Researcher: The target is an acyl carrier protein from Streptomyces: MTTVLDRVTQILVSHLGVDEGQVTPDTGFKELGMDSLDLVEIIIRFEEEFASEADSGDEFEITDDQARKITTVDDAVTYLKSRGIQDR

The starting nanobody, numbered sequentially rather than by an antibody scheme, is: QVQLQESGGGLVQTGGSLRLSCKASGRLFVFYNMAWSRQAPGKQREFVASINWDDDSTYYSGSVKGRFTVSRDNAKETVYLQMNDLKPEDSAVYYCAAVLSDDLVYGDSEFDYWGRGTQVTVSS

The predicted pose of the binder on its target:
Amino acid sequence: MTTVLDRVTQILVSHLGVDEGQVTPDTGFKELGMDSLDLVEIIIRFEEEFASEADSGDEFEITDDQARKITTVDDAVTYLKSRGIQDR
Amino acid sequence: QVQLQESGGGLVQTGGSLRLSCKASGRLFVFYNMAWSRQAPGKQREFVASINWDDDSTYYSGSVKGRFTVSRDNAKETVYLQMNDLKPEDSAVYYCAAVLSDDLVYGDSEFDYWGRGTQVTVSS
């Protein structure tokens, strides 16, 4: 069973090179040392990873307003689930 | 990738005002630090003003502080430069610039994206 949290965590670990233990649901992206370039790249990675599962299909885009609200790992997981993406 | 297009330049009398606009096209404008620079003939391009993506904090060069105001409208993906009390020394091509970085945004930043510029001419 692979949760949305697990997949988000793996994207962050892969992108930033941090230890998985440093990533918890309450962890803030700025707390992980992410700058605006990291944030844009992570948003695009979420779109790519989850596009086939989202309720909008292949045109899954995270809007600017939604992206600004995603500041913690749990924010990302909650938003993705609100778009119809489920734990596997 | 973002593309930038400036508008609003023109001819104005000393003491007058102009408002420049910079329309961005691309994804995720809300994460870009935005800036204005200018270049007069025969001079190096110089930093004018910037606005940070995360808190809208602003920085100004000493030559324009108190006269110019930078602002942004994320819904319109647009950055503005309100230029008041214009002087002949303000005549230049004004460029909009953008970068994805949390590093210092007060004149020493390396900007990755630049517009084509808009001419501002201040007559005496």
């Amino acid at each position: 069973m692979t949760t949305v949290l697990d997949r988000v965590t793996q994207i962050l670990v892969s992108h930033l090179g941090v230890d998985e233990g440093q990533v918890t649901p309450d962890t803030g992206f700025k707390e992980l040392g992410m700058d605006s370039l990291d944030l844009v790249e992570i948003i695009i990675r979420f779109e790519e990873e989850f596009a086939s599962e989202a309720d909008s299909g292949d045109e899954f885009e995270i809007t600017d307003d939604q992206a600004r609200k995603i500041t913690t790992v749990d924010d990302a997981v909650t938003y993705l689930k609100s778009r119809g993406i489920q734990d596997r | 990738q973002v593309q930038l297009q400036e508008s609003g330049g023109g001819l104005v009398q000393t003491g007058g005002s102009l408002r420049l606009s910079c329309k961005a096209s691309g994804r995720l404008f809300v994460f870009y630090n935005m800036a204005w620079s200018r270049q007069a003939p025969g001079k190096q391009r110089e930093f004018v003003a910037s606005i940070n993506w995360d808190d809208d904090s602003t920085y100004y060069s000493g030559s324009v502080k108190g006269r110019f105001t930078v602002s942004r409208d994320n819904a319109k993906e647009t950055v503005y430069l309100q230029m008041n009390d214009l002087k002949p020394e303000d005549s230049a091509v004004y460029y909009c610039a953008a970068v994805l970085s949390d590093d210092l945004v007060y004149g020493d930043s390396e900007f990755d994206y630049w517009g084509r510029g808009t001419q501002v001419t201040v007559s005496s």

Modeller: Every structure and outcome here is computed from predictions of the binding interface, not measured.

Researcher: The first round is p.Phe29Leu, in the binder's CDR1. Does it at least match the starting design, our baseline?

Modeller: No, its predicted binding falls short. Either residue hydrogen-bonds to target Asp64 through its backbone, but other contacts shift. Binder Phe31 gains contact with target Arg68 and loses its bond to Ser36, while binder Trp53 leaves target Leu39. Phe29 may help position them.

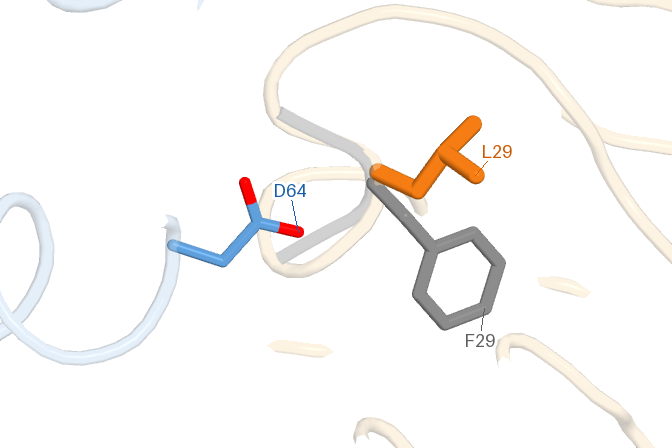
The p.Phe29Leu swap near target Asp64, with the old side chain gray, the new one orange and the target blue. In every panel, a dashed line is a polar contact in that particular model; only those that persist from model to model count as bonds in the text.

Researcher: Is p.Leu100Ala, in CDR3, a favourable swap?

Modeller: No, it is predicted to be strongly unfavourable. Leu100 rests against target Ser36, Leu37 and Val40, and with alanine no reliable binding arrangement emerges. A methyl group is probably too short to cover this largely hydrophobic patch.

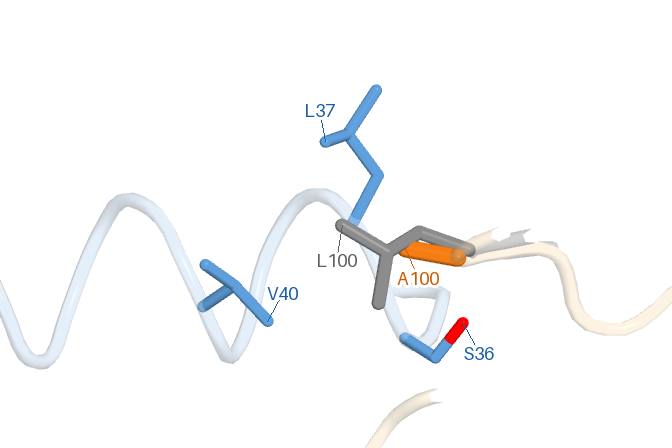
The p.Leu100Ala swap with target Ser36, Leu37 and Val40.

Researcher: Is binding diminished by p.Phe31Ile, in CDR1?

Modeller: Yes, greatly, in the prediction. Phe31 nestles against target Leu39, Val40 and Ala67, and its backbone bonds to Ser36. The variant cannot be placed confidently. Isoleucine is hydrophobic too, so the ring's size and flat shape likely matter.

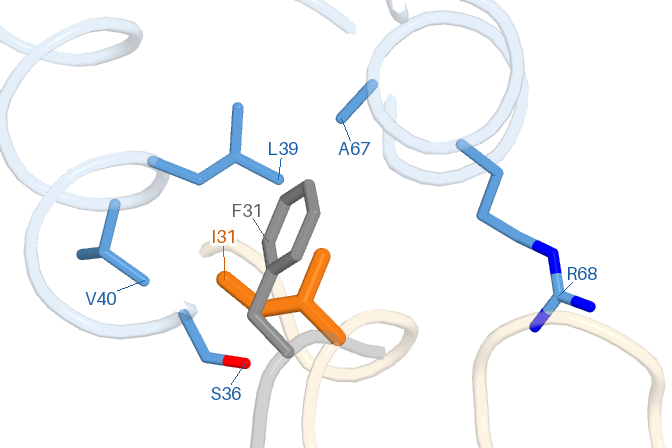
The p.Phe31Ile swap with target Ser36, Leu39, Val40, Ala67 and Arg68.

Researcher: How would you tag p.Arg27Lys, in CDR1: better, worse or tie?

Modeller: Worse, by a wide computed margin. Lysine keeps the salt bridges to target Glu47 and Glu61, but loses the packing against Glu61 and the hydrogen bond to the Ile62 backbone. Arginine's broad guanidinium group, with its several donors, seems to offer more than charge.

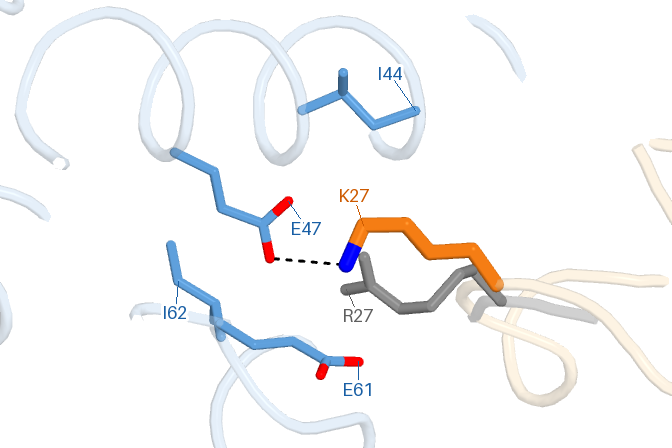
The p.Arg27Lys swap with target Ile44, Glu47, Glu61 and Ile62.

Researcher: True or false: p.Arg27Gly would favour binding relative to the baseline.

Modeller: False; it is expected to disfavour binding heavily. Glycine has no side chain to reach target Glu47, Glu61 or Ile62, and the modelled complex becomes uncertain. Added loop flexibility may compound the loss.

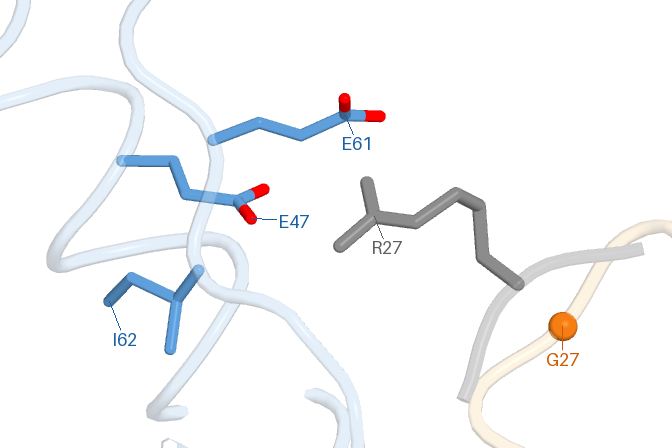
The p.Arg27Gly swap with target Glu47, Glu61 and Ile62.

Researcher: I need a binder at least as good as the baseline. Does p.Leu100Met clear that bar?

Modeller: No, it is predicted to fall far short, with no dependable placement on the target. Methionine is nonpolar, but longer and more flexible. Leucine's compact branch may fit target Leu37 and Val40 better.

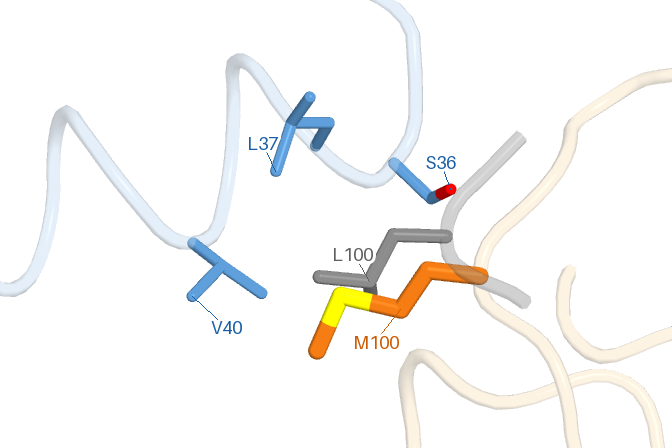
The p.Leu100Met swap with target Ser36, Leu37 and Val40.

Researcher: Is p.Asp108Pro + p.Glu110Gln, in CDR3, favourable?

Modeller: Yes, the prediction is favourable, and both swaps enter the baseline. Neither position touches the target consistently, before or after, so contacts don't explain it. Removing negative charges might suit this acidic target, or proline might stiffen the loop, but neither swap can be credited alone.

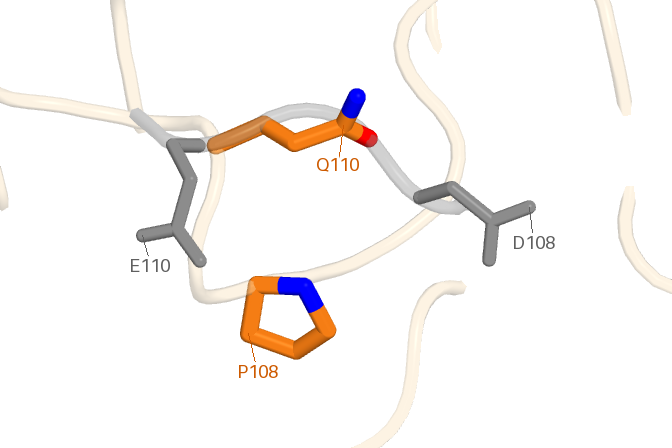
The p.Asp108Pro + p.Glu110Gln swaps, with the old binder laid onto the new pose and no target residue close enough to draw.

Researcher: Does p.Val105Ile, also in CDR3, diminish binding?

Modeller: No, predicted binding is about the same. Neither residue has a lasting contact with the target, so the extra carbon probably has little to act on. The baseline keeps valine.

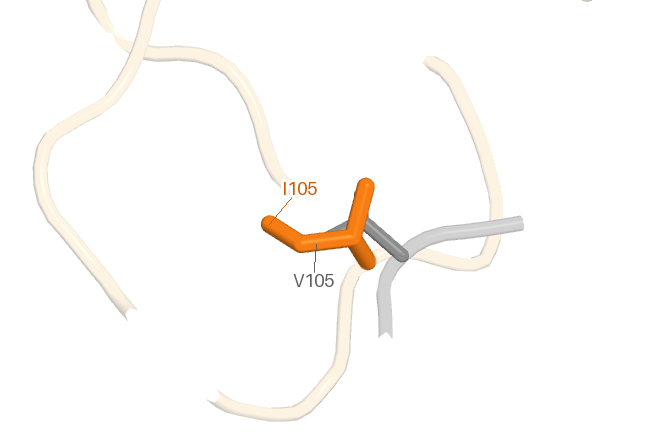
The p.Val105Ile swap, with no target residue near enough to show.

Researcher: Tag p.Arg27Lys on this newer baseline: better, worse or tie?

Modeller: Worse, and again the predicted drop is large. Lysine holds both salt bridges and now touches target Ile44, but still gives up the Glu61 packing and the bond to the Ile62 backbone. The added contact apparently cannot compensate.

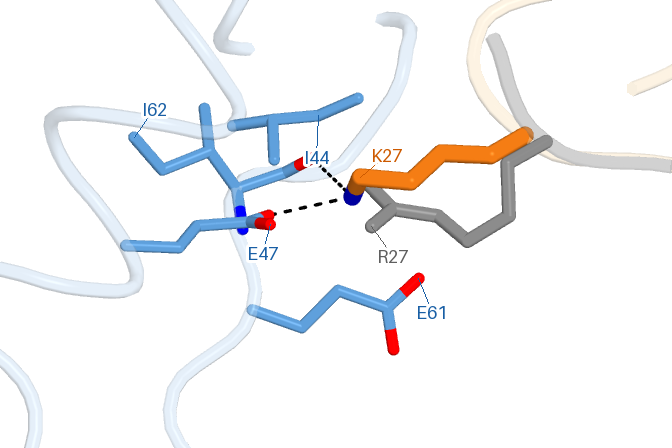
The p.Arg27Lys swap beside target Ile44, Glu47, Glu61 and Ile62.

Researcher: True or false: p.Leu28His, in CDR1, would favour binding.

Modeller: False; modelled binding is much poorer. Leu28 lies against target Val40 and Ile43. Histidine keeps the Val40 contact and its backbone bond to target Asp64, but loses Ile43. Binder Asp102 also loses its bond to the backbone of target Ser36. A polar ring seems ill suited to this hydrophobic helix face.

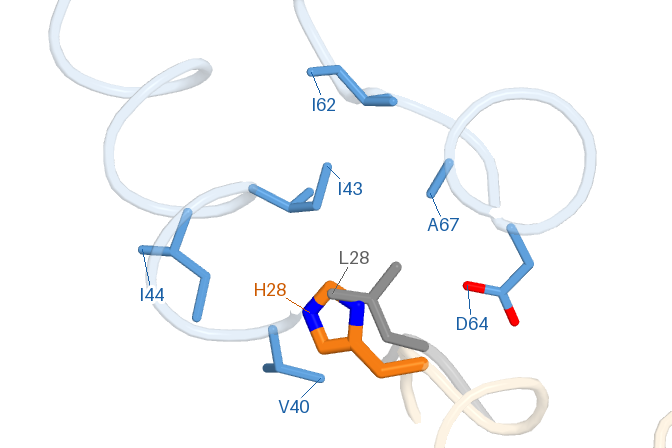
The p.Leu28His swap with target Val40, Ile43, Ile44, Ile62, Asp64 and Ala67.

Researcher: Does p.Asn33Ser, in CDR1, at least match the baseline?

Modeller: Yes, it surpasses it in the prediction and is carried forward. Neither asparagine nor the smaller serine steadily engages the target, so the contacts leave this gain unexplained.

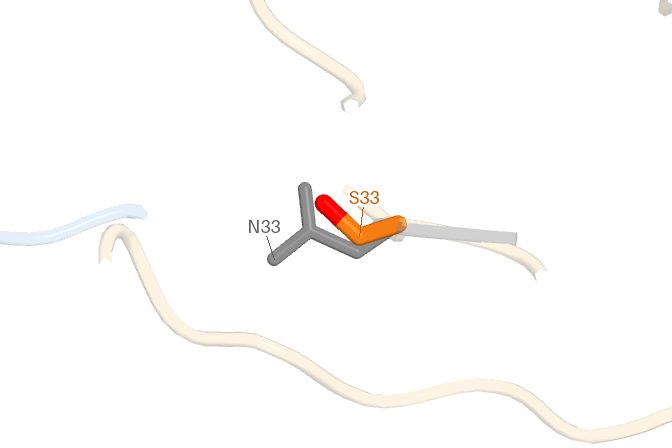
The p.Asn33Ser swap, with no target residue within drawing range.

Researcher: Would you call p.Leu28Val favourable?

Modeller: No, it is computed to be very unfavourable, and the binder's position becomes uncertain. Valine is hydrophobic but shorter, and may fail to span target Val40 and Ile43. Together with histidine, this suggests that the position needs both reach and nonpolar character.

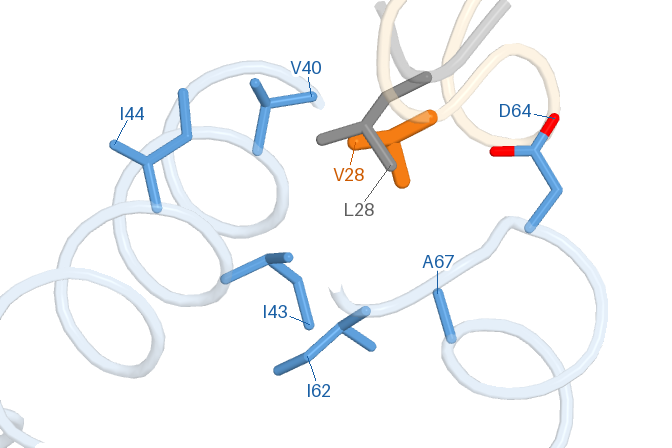
The p.Leu28Val swap with target Val40, Ile43, Ile44, Ile62, Asp64 and Ala67.

Researcher: Is binding diminished with p.Phe111Leu, in CDR3?

Modeller: No; it is predicted to be enhanced, and leucine joins the baseline. Neither side chain makes a persistent target contact. The smaller one might let CDR3 settle differently, but that is conjecture.

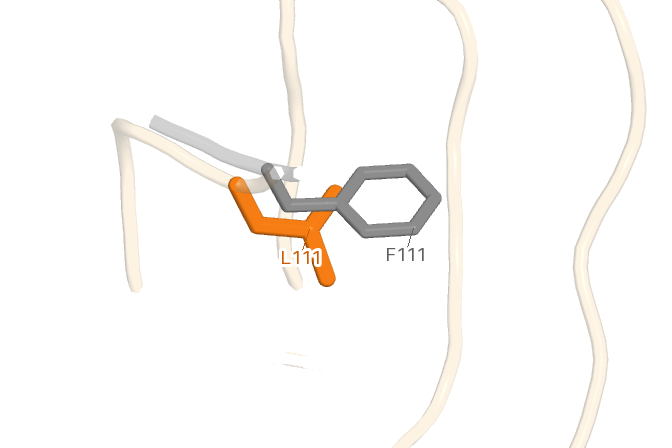
The p.Phe111Leu swap, with no target residue close enough to appear.

Researcher: Better, worse or tie for p.Trp53Met + p.Leu100Pro, in CDR2 and CDR3?

Modeller: Far worse, as modelled, with no trustworthy arrangement of the complex. In the baseline, Trp53 covers target Ser36 and Leu39, while Leu100 covers target Leu37 and Val40. Methionine lacks the broad ring, and proline shortens the reach and constrains the backbone. The earlier Leu100 rounds make proline a suspect, but this pair doesn't separate the effects.

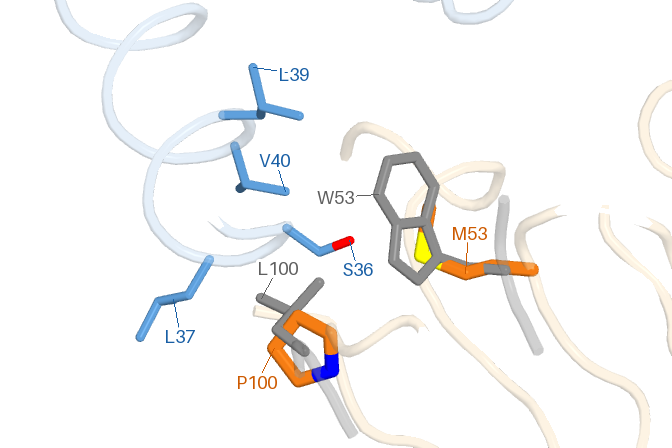
The p.Trp53Met + p.Leu100Pro swaps with target Ser36, Leu37, Leu39 and Val40.

Researcher: True or false: p.Asp54Gly + p.Asp102Ser, in CDR2 and CDR3, would favour binding.

Modeller: False; predicted binding suffers greatly. Glycine loses Asp54's salt bridge to target Lys30. Serine still touches target Asp35, but lacks Asp102's hydrogen bond to the backbone of target Ser36. Either loss could matter. Even against an acidic target, a carboxylate with a specific partner seems worth keeping.

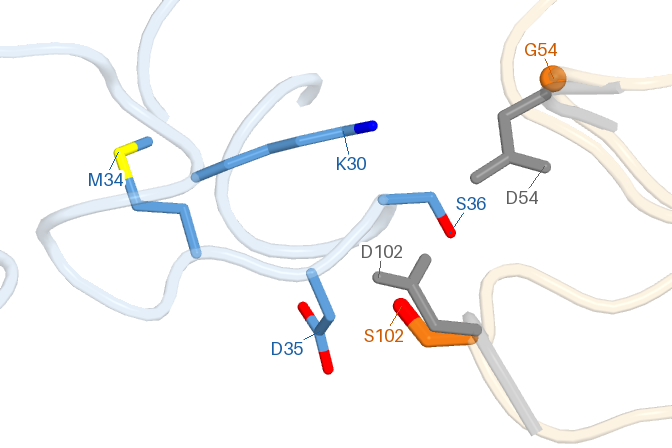
The p.Asp54Gly + p.Asp102Ser swaps with target Lys30, Met34, Asp35 and Ser36.

Researcher: Does p.Ser101Arg, in CDR3, clear the bar set by the baseline?

Modeller: No, it falls far below it in the prediction. The backbone bond from position 101 to target Ser36 survives, but neighbouring binder Asp102 loses its own bond to that residue. The bulky arginine may nudge the loop out of place.

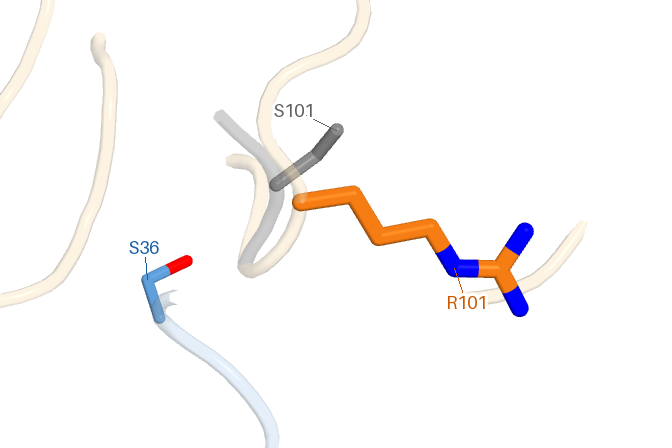
The p.Ser101Arg swap with target Ser36.

Researcher: Which design is best overall?

Modeller: The one carrying p.Asn33Ser + p.Asp108Pro + p.Glu110Gln + p.Phe111Leu. It is predicted to bind far better than the start, with a confidently modelled interface. Its sequence is: QVQLQESGGGLVQTGGSLRLSCKASGRLFVFYSMAWSRQAPGKQREFVASINWDDDSTYYSGSVKGRFTVSRDNAKETVYLQMNDLKPEDSAVYYCAAVLSDDLVYGPSQLDYWGRGTQVTVSS

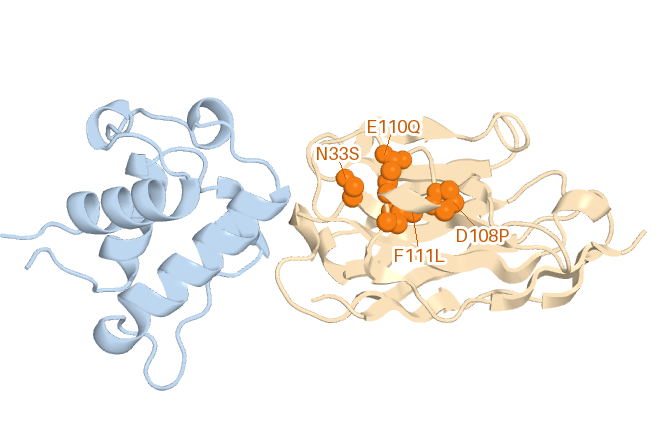
The whole final complex, with the target pale blue, the binder pale orange and the side chains that differ from the start as orange spheres.

Researcher: What does this target want from a binder?

Modeller: The predictions favour closely fitting hydrophobic side chains over the target's helical patch of Leu37, Leu39, Val40 and Ile43. On the binder, that means leucine at 28 and 100 and phenylalanine at 31, with Phe29 apparently in support.

Around that patch, they favour binder Arg27 facing target Glu47, Glu61 and Ile62, and a small Ser101 beside target Ser36. They also support keeping binder Trp53 on target Leu39, Asp54 at target Lys30 and Asp102 at target Ser36, though those three are only ever changed in paired swaps.

They disfavour shrinking or reshaping the contact residues, even conservatively, as with lysine for arginine or valine for leucine. The predicted gains all come from CDR positions without steady target contacts, so the favoured approach is to preserve the contact residues and vary the loop positions around them.